Nanobody recognition of a strand and helix surface on the toxin RelE

A surface that mixes charged and nonpolar groups poses a chemical problem: a binder must cover the hydrocarbon while replacing the water it strips from polar atoms. The site considered here, on the addiction module toxin RelE from Planctomycetota, is such a surface, with a β-strand running beside helices that carry aliphatic, acidic and basic side chains. The binder is a nanobody. All structures and outcomes described are computed predictions, and none comes from an assay.

Target sequence: MAYRVEIDRQALKVMAGLPNKIQRQIAERIDSLADDPFPPDAEQIKGQVDIRRIRSGDYRIAYTIRKNILCVLVLRIGDRKDFYRYFDR

Starting nanobody sequence: DVQLVESGGGLVQAGGSLRLSCAASGFTFSDYYMYWGRQAPGKGREWVSGINKKGVTVAYASSVKGRFTISRDNAKNTLYLQMNNLKPEDTALYYCVKLDDDRGTFVGLGLSGGYWGQGTQVTVSS

Predicted complex (target, then binder):
């Protein structure tokens, strides 16, 4: 069962500013969420309801899952250092 | 030879809908991310939407989010753009775009470096 994945405009803006190789690596990780939104490295962000994150190198990708409509929404992308400034971690 | 042939444009009143199609040939369509771009009179090229190889991951420019829906049919080598609630500012020549390197990403900083079709004109009257 495949999920539809949509990327929020804030995440797109960060992604667009990254070097092409990094964009492709992140895109590959995001694409994989359509087949499995619960990969082994997915962790819930502390203090955030239903927001998970996965890794791509030094970058983190935050997303939420709307199971009832089979949709993954990618909310934020950031370097490990910058990423956690927006959350309690 | 790569060919991208857009169709489905036309004149429509504000609030109306159009469905654009892009027939692709000359490459393995399912191996590539695909994009819609547009160019309004007197403006530069604007990325509108992108879709991954399988058609399950999509992204939209903020100006069209919630109104436009990108999709693809890999069996028919065809890319689609459903445009609803059209506004006069959507008036543009709409292009199907294929990037030429590494099978793309969702957001193409290098859309100017890819293959663009001839475009299909969309005109939205107020």
């Amino acid at each position: 069962m495949a999920y539809r994945v949509e990327i929020d405009r804030q995440a797109l803006k960060v992604m667009a500013g990254l070097p092409n190789k990094i964009q492709r690596q992140i895109a590959e990780r995001i694409d994989s969420l359509a087949d499995d939104p619960f990969p082994p490295d997915a962790e819930q962000i502390k203090g955030q309801v239903d927001i998970r994150r996965i890794r791509s190198g030094d970058y983190r990708i935050a997303y939420t899952i709307r199971k009832n409509i089979l949709c993954v929404l990618v909310l934020r992308i950031g370097d490990r250092k910058d990423f956690y400034r927006y959350f309690d971690r | 030879d790569v060919q991208l042939v857009e169709s489905g444009g036309g004149l429509v009143q504000a609030g109306g809908s159009l469905r654009l199609s892009c027939a692709a040939s000359g490459f393995t369509f399912s191996d590539y991310y695909m994009y819609w771009g547009r160019q309004a009179p007197g403006k530069g090229r604007e990325w509108v939407s992108g879709i991954n190889k399988k058609g399950v991951t999509v992204a939209y420019a903020s100006s069209v989010k919630g109104r436009f829906t990108i999709s693809r049919d890999n069996a028919k080598n065809t890319l689609y753009l459903q445009m609803n609630n059209l506004k006069p500012e959507d008036t543009a020549l709409y292009y199907c775009v294929k990037l030429d390197d590494d099978r793309g990403t969702f957001v193409g900083l290098g859309l100017s470096g890819g293959y663009w079709g001839q475009g299909t004109q969309v005109t939205v009257s107020s």

Residues are numbered sequentially along each chain, without an antibody numbering scheme. In the starting model, the nanobody's CDR2 pairs its backbone with the target strand at Val5 and Ile7, CDR3 lies against the helices, and framework residues reach the target's Arg4, Glu6, Asp8 and Leu12. Each step mutates the best design so far, called the parent sequence, and is compared with it.

The first step combines K54I and V58I in CDR2 and comes out far behind in the prediction. In the parent, Lys54 forms a salt bridge with the target's Asp35, while Val58 hydrogen-bonds through its backbone to the target's Val5 and Ile7 and rests against Glu6. Isoleucine cannot keep the salt bridge and adds bulk beside the strand. The variant has no reliable modelled pose, so these explanations, like those for other unplaced variants, are inferences from the parent.

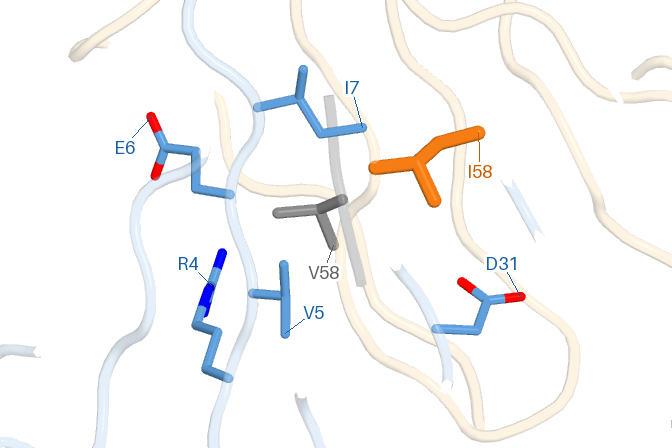
V58I overlaid on the parent pose near target Val5, Glu6 and Ile7, with the old side chain gray, the new one orange and target residues blue. In every panel, a dashed line is a polar contact in that particular model; a bond that most other predictions lack is treated as absent in the text.

Pairing A59V in CDR2 with F106Q in CDR3 gives a large predicted loss. The nanobody's Ala59 lies against the target's Leu12, and its Phe106 covers the target's Ile7, Ala27 and Ile30. No dependable complex emerges, plausibly because a polar amide is a poor substitute for an aromatic ring on this nonpolar patch.

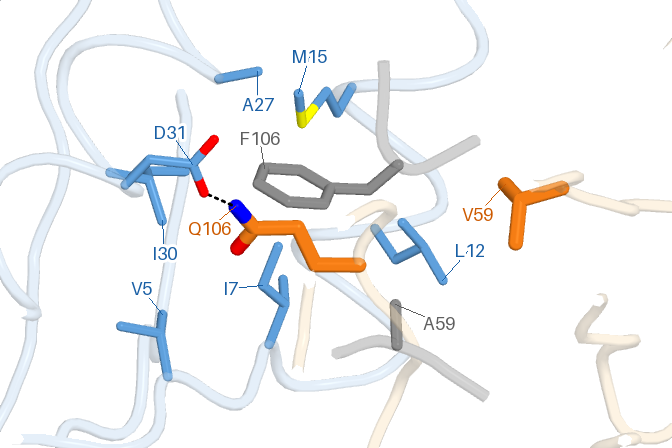
F106Q and A59V with target Ile7, Leu12, Ala27 and Ile30.

With A59Y and V107G, the nanobody is predicted to bind worse, and its placement becomes uncertain. Both original residues touch the target's Leu12, and Val107 in CDR3 also reaches Ala16. Tyrosine may crowd the space that a methyl group occupied, while glycine may loosen the loop.

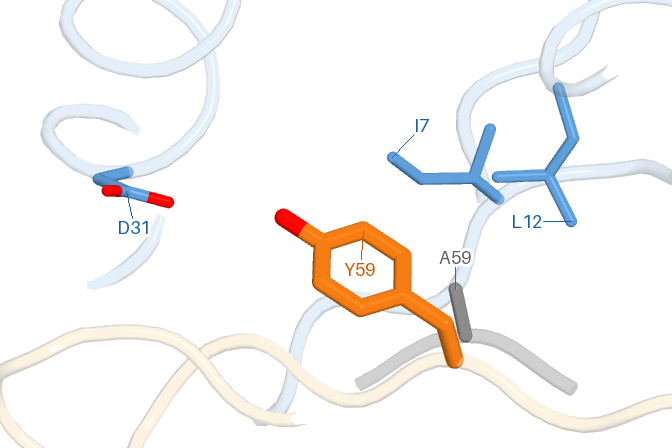
A59Y with target Ile7, Leu12 and Asp31.

Y33R in CDR1, made with T57I in CDR2, is computed to be unfavorable. Both parent side chains hydrogen-bond to the target's Asp31, and Thr57 also contacts the target's Val5. Isoleucine has no hydroxyl to offer, and although arginine could in principle pair with the carboxylate, the model finds no convincing arrangement.

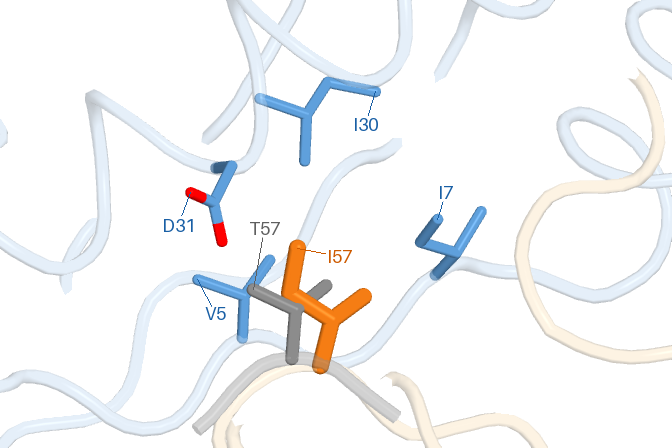
T57I with target Val5, Ile7 and Asp31.

F106W and S112G, both in CDR3, come out ahead in the prediction. Trp106 keeps phenylalanine's contacts with the target's Ile7, Ala27 and Ile30, extends to Met15 and adds a hydrogen bond to Asp31. The nanobody's Thr105 also settles against the target's Ala27. An indole offers both a broad nonpolar face and an NH donor, which suits a hydrophobic patch bordered by an acid. Position 112 has no lasting target contact before or after, so tryptophan is the likelier cause, though it is not tested alone. Both mutations enter the parent sequence.

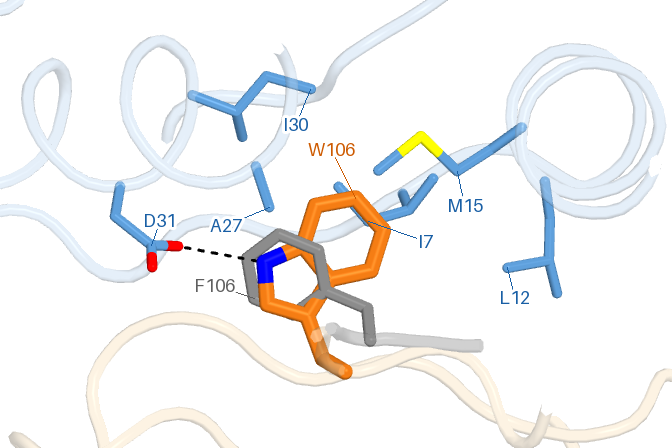
F106W with target Ile7, Met15, Ala27, Ile30 and Asp31.

The next step, V58P with A59I, is predicted to bind far worse. In this parent, Val58 pairs with the backbone of the target's Val5, and Ala59 only grazes the target's Ile7 and Leu12. Proline lacks an amide hydrogen and fits poorly in a β-strand, which may explain why the variant cannot be placed with confidence.

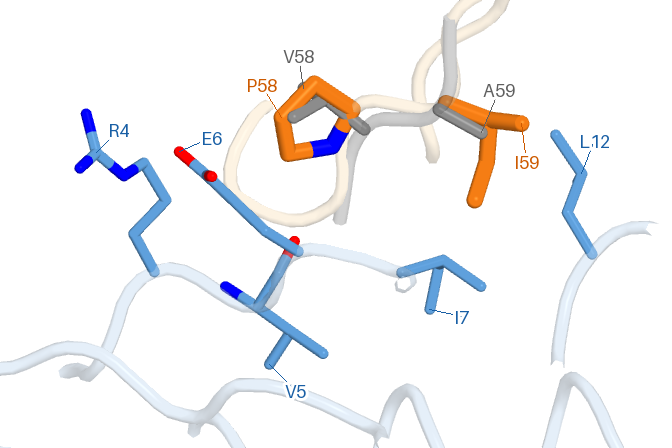
A59I and V58P overlaid on the parent pose near target Val5, Ile7 and Leu12.

A large predicted loss follows V58S and D101S, leaving the binding mode unresolved. Serine could still bond to the backbone of the target's Val5, but it favors strand geometry less than valine does. In CDR3, Asp101 makes only marginal contact with the target's Arg24, though losing its charge could matter near that basic residue.

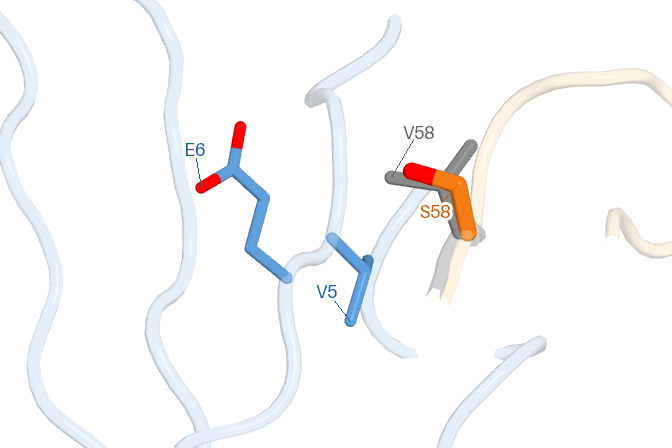
V58S overlaid on the parent pose near target Val5 and Glu6.

Y33K together with W106K falls far behind in the prediction. The nanobody gives up the aromatic side chains that bond to the target's Asp31, along with tryptophan's cover of the nonpolar patch. No trustworthy pose results, suggesting that positive charge near the acid does not make up for them.

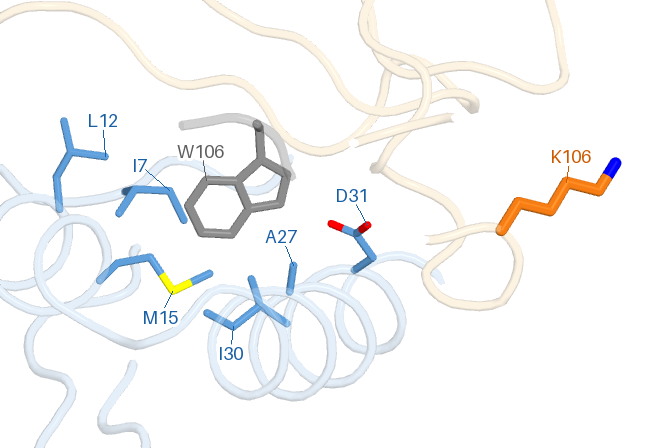
W106K overlaid on the parent pose near target Ile7, Met15, Ile30 and Asp31.

For N52D in CDR2 and R103K in CDR3, the computed effect is strongly unfavorable, with no settled complex. Asn52 lies against the target's Asp31 and hydrogen-bonds to it, so aspartate would set one carboxylate against another. Arg103 sits close to the like-charged Arg24 of the target, and lysine keeps that charge, making N52D the more probable culprit.

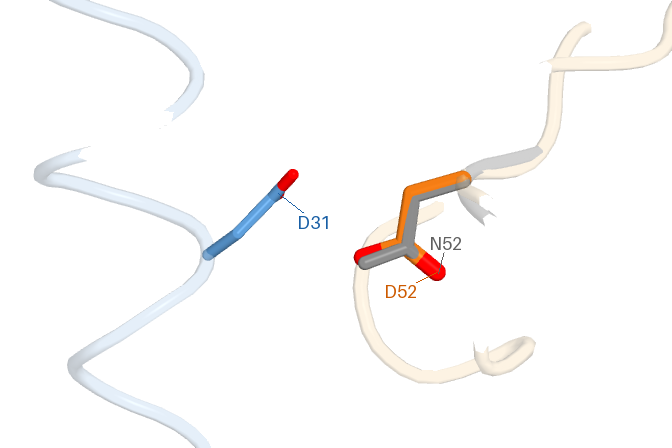
N52D overlaid on the parent pose beside target Asp31.

Combining Y33K with L109N produces a large predicted loss. Tyrosine's hydrogen bond to the target's Asp31 is again removed, and in CDR3 an amide replaces the leucine resting on the target's Ala16. Either mutation could account for the lack of a credible pose.

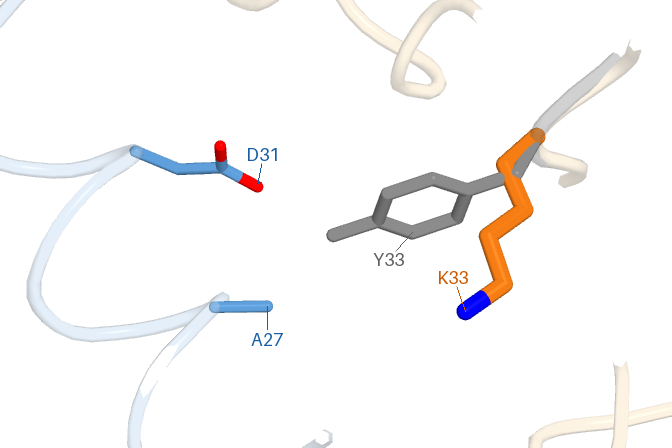
Y33K overlaid on the parent pose near target Ala27 and Asp31.

The variant carrying N52D and L109T is predicted to bind much worse and cannot be positioned reliably. It again brings negative charge toward the target's Asp31, while threonine offers the target's Ala16 a shorter, more polar partner than leucine. The two effects cannot be separated.

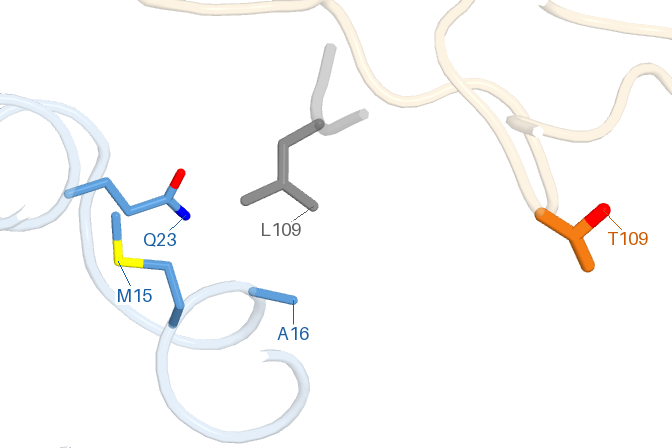
L109T overlaid on the parent pose near target Met15, Ala16 and Gln23.

N52I and D101N come out well behind in the prediction, by a large margin and without a firm pose. Isoleucine cannot replace asparagine's hydrogen bond to the target's Asp31, which suggests that position 52 needs a donor and that avoiding negative charge is insufficient. D101N also neutralizes a charge near the target's Arg24.

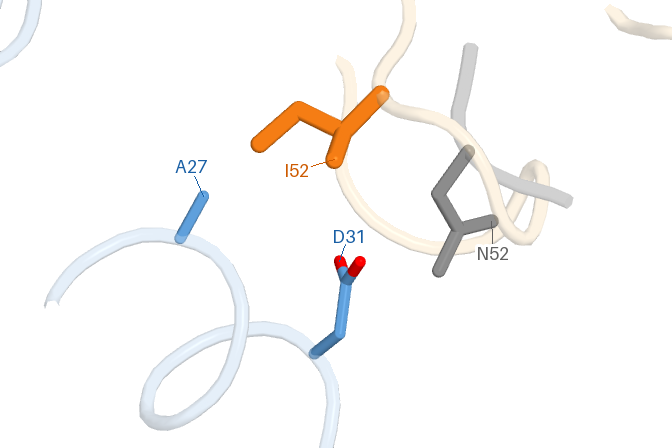
N52I with target Ala27 and Asp31.

A59V returns with D101F, and the result is a predicted loss. Val59 now presses against the target's Ile7 and Leu12, which alanine only brushed, while Phe101 loses aspartate's slight contact with the target's Arg24. These contacts do not readily explain the outcome, but they show that added packing need not improve a design.

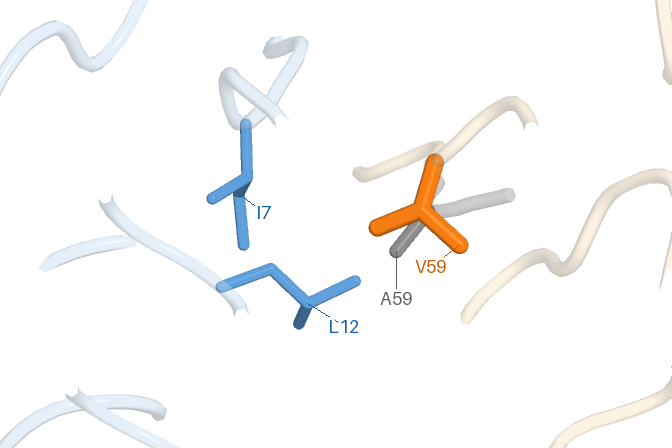
A59V with target Ile7 and Leu12.

The CDR3 pair R103G and W106S is computed to be highly unfavorable. Glycine removes a like charge near the target's Arg24, but serine is too small and polar to cover the target's Ile7, Met15, Ala27 and Ile30 as tryptophan does. The model yields no secure complex, as with the earlier polar replacements at position 106.

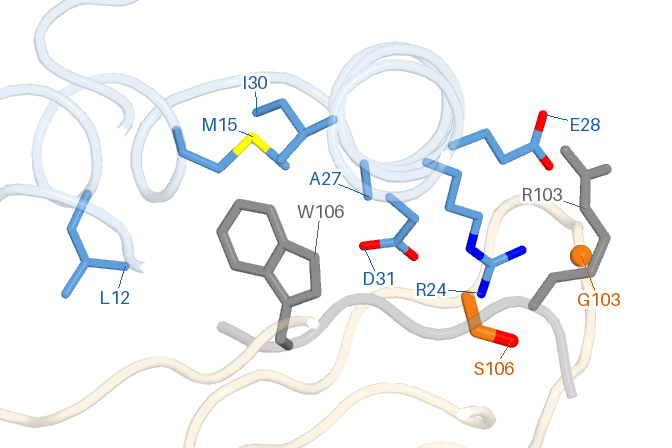
W106S and R103G overlaid on the parent pose near target Met15, Arg24, Ile30 and Asp31.

When T57P accompanies R103L, the design is predicted to bind far worse and has no well-defined pose. Leucine should ease repulsion from the target's Arg24. Proline, however, removes the hydroxyl that bonds to the target's Asp31 and may distort CDR2 where it meets the target's Val5.

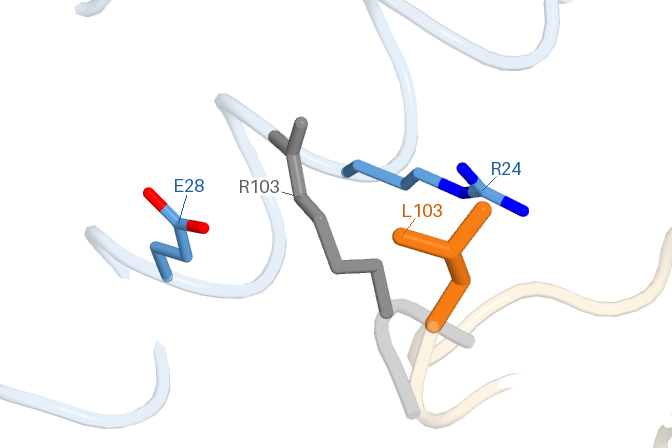
R103L overlaid on the parent pose near target Arg24 and Glu28.

T57Y with G104W brings a large predicted loss, and the complex is left undetermined. Compact Thr57 serves both Val5 and Asp31 of the target, whereas tyrosine carries its hydroxyl much farther out. In CDR3, Gly104 just skims the target's Arg24, and tryptophan may be too bulky there.

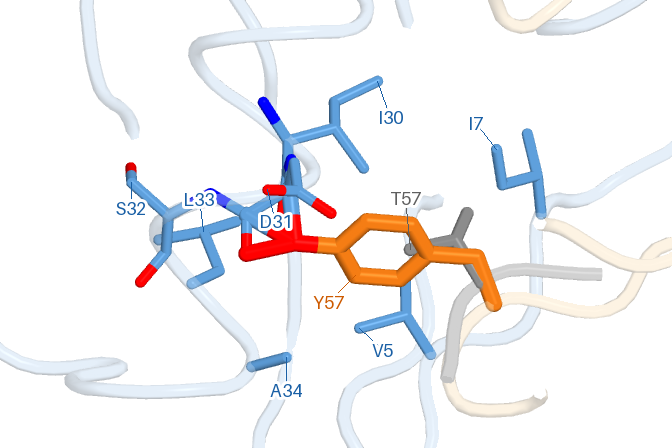
T57Y with target Val5, Ile7, Asp31 and Ala34.

V56T in CDR2 and R103K in CDR3 yield a predicted gain. Thr56, β-branched like valine, retains the backbone hydrogen bond to the target's Val5 and the contact with Ala34. Lys103 lies against the target's Arg24, where arginine mainly presented a nearby like charge. The slimmer side chain may be easier to accommodate, although neither mutation is isolated. The result also supports N52D as the cause of the earlier loss with R103K. Both mutations are carried forward.

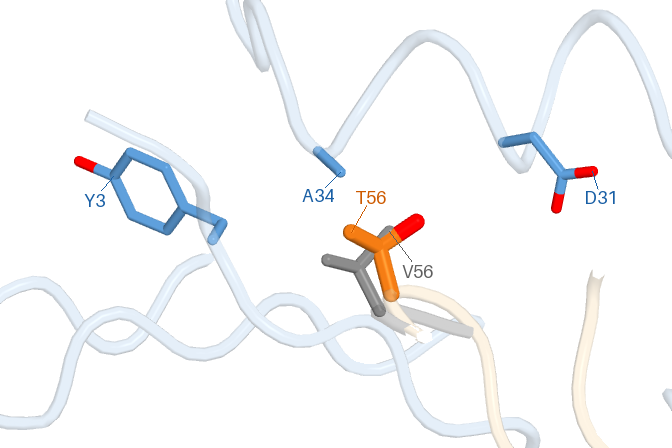
V56T with target Tyr3, Asp31 and Ala34.

Adding V58I and G104V to this parent sequence is computed to be strongly unfavorable. Val58 pairs with the target's Val5 and rests on Glu6, while Gly104 lightly touches the target's Arg24. The variant cannot be placed reliably, perhaps because isoleucine crowds the strand or because valine restricts a CDR3 conformation that glycine allows.

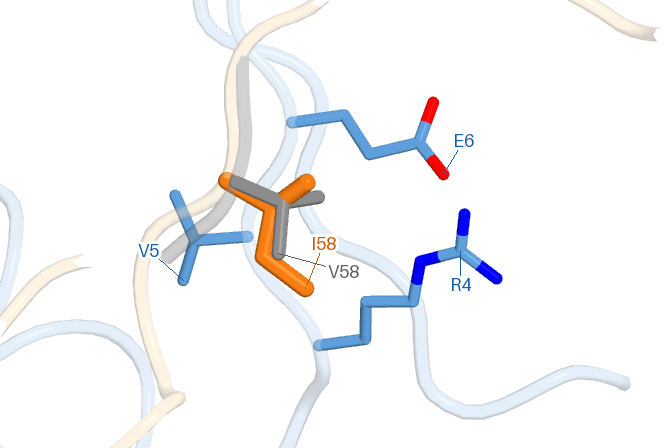
V58I overlaid on the parent pose near target Arg4, Val5 and Glu6.

With T105V and V107S in CDR3, the nanobody is predicted to bind better, and both mutations are kept. Previously, Thr105 lay against the target's Gln23, Arg24 and Ala27, and Val107 against Leu12, Met15 and Ala16. Now both positions hydrogen-bond to the target's Gln23 through their backbones, and the Ser107 side chain bonds to it as well. The nanobody's Trp106 leaves the target's Ala27 and Ile30. Along the target strand, the nanobody's Val58 regains its backbone bond to Ile7, its Tyr60 meets Glu6, and its Lys65 trades a bond to the Ile7 backbone for a salt bridge with Glu6. The loop appears to reseat around the glutamine amide, exchanging some packing for hydrogen bonds.

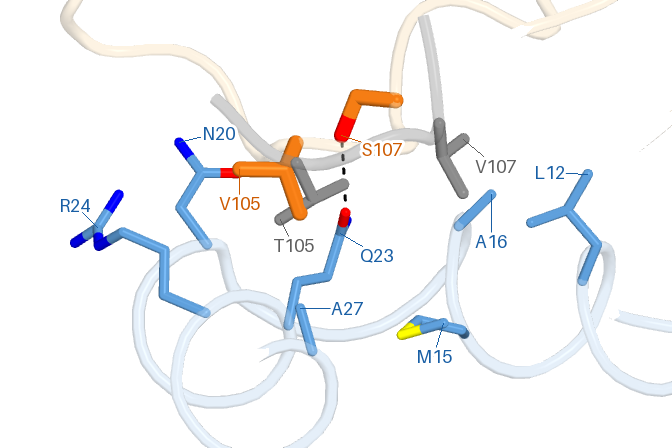
T105V and V107S with target Leu12, Met15, Ala16, Gln23 and Arg24.

The best design overall carries V56T, R103K, T105V, F106W, V107S and S112G. It comes out far ahead of the starting nanobody in the prediction, with a confidently modelled interface.

Final nanobody sequence: DVQLVESGGGLVQAGGSLRLSCAASGFTFSDYYMYWGRQAPGKGREWVSGINKKGTTVAYASSVKGRFTISRDNAKNTLYLQMNNLKPEDTALYYCVKLDDDKGVWSGLGLGGGYWGQGTQVTVSS

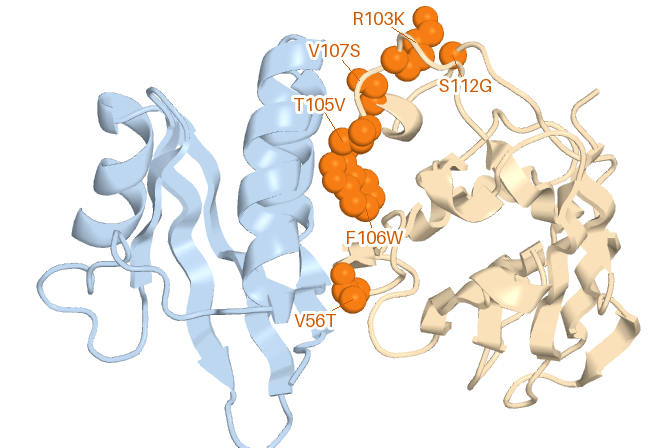
The whole final complex, with the target pale blue, the nanobody pale orange and side chains that differ from the start as orange spheres.

The predictions favor a binder that pairs with the target strand and surrounds the target's Asp31 with neutral hydrogen-bond donors. Strand-compatible residues, here Thr56 and Val58, meet the backbone of the target's Val5 and Ile7, while the nanobody's Tyr33, Asn52 and Thr57 bond to the acid. In the framework, Tyr60 engages the target's Arg4 and Glu6, and Lys65 supplies positive charge for the target's Glu6 and Asp8.

On the helices, the predictions favor a large aromatic residue at nanobody position 106, where tryptophan finally covers the target's Ile7, Leu12 and Met15. The nanobody's Trp47, small Ala59 and Leu109 add nonpolar contact with the target's Leu12. The target's Gln23 takes hydrogen bonds from the backbone of nanobody residues 105 to 107 and from the Ser107 hydroxyl, while its Asn20 bonds to the backbone of the nanobody's Asp102 and Gly104.

The predictions disfavor variants with proline in the pairing segment of CDR2, an acid or a lost neutral donor beside the target's Asp31, polar residues at nanobody positions 106 or 109, or added bulk at 58, 59 or 104. Replacements of the nanobody's Asp101 also appear only in predicted losses. Because every step changes a pair of residues, these preferences are best supported where different pairings agree.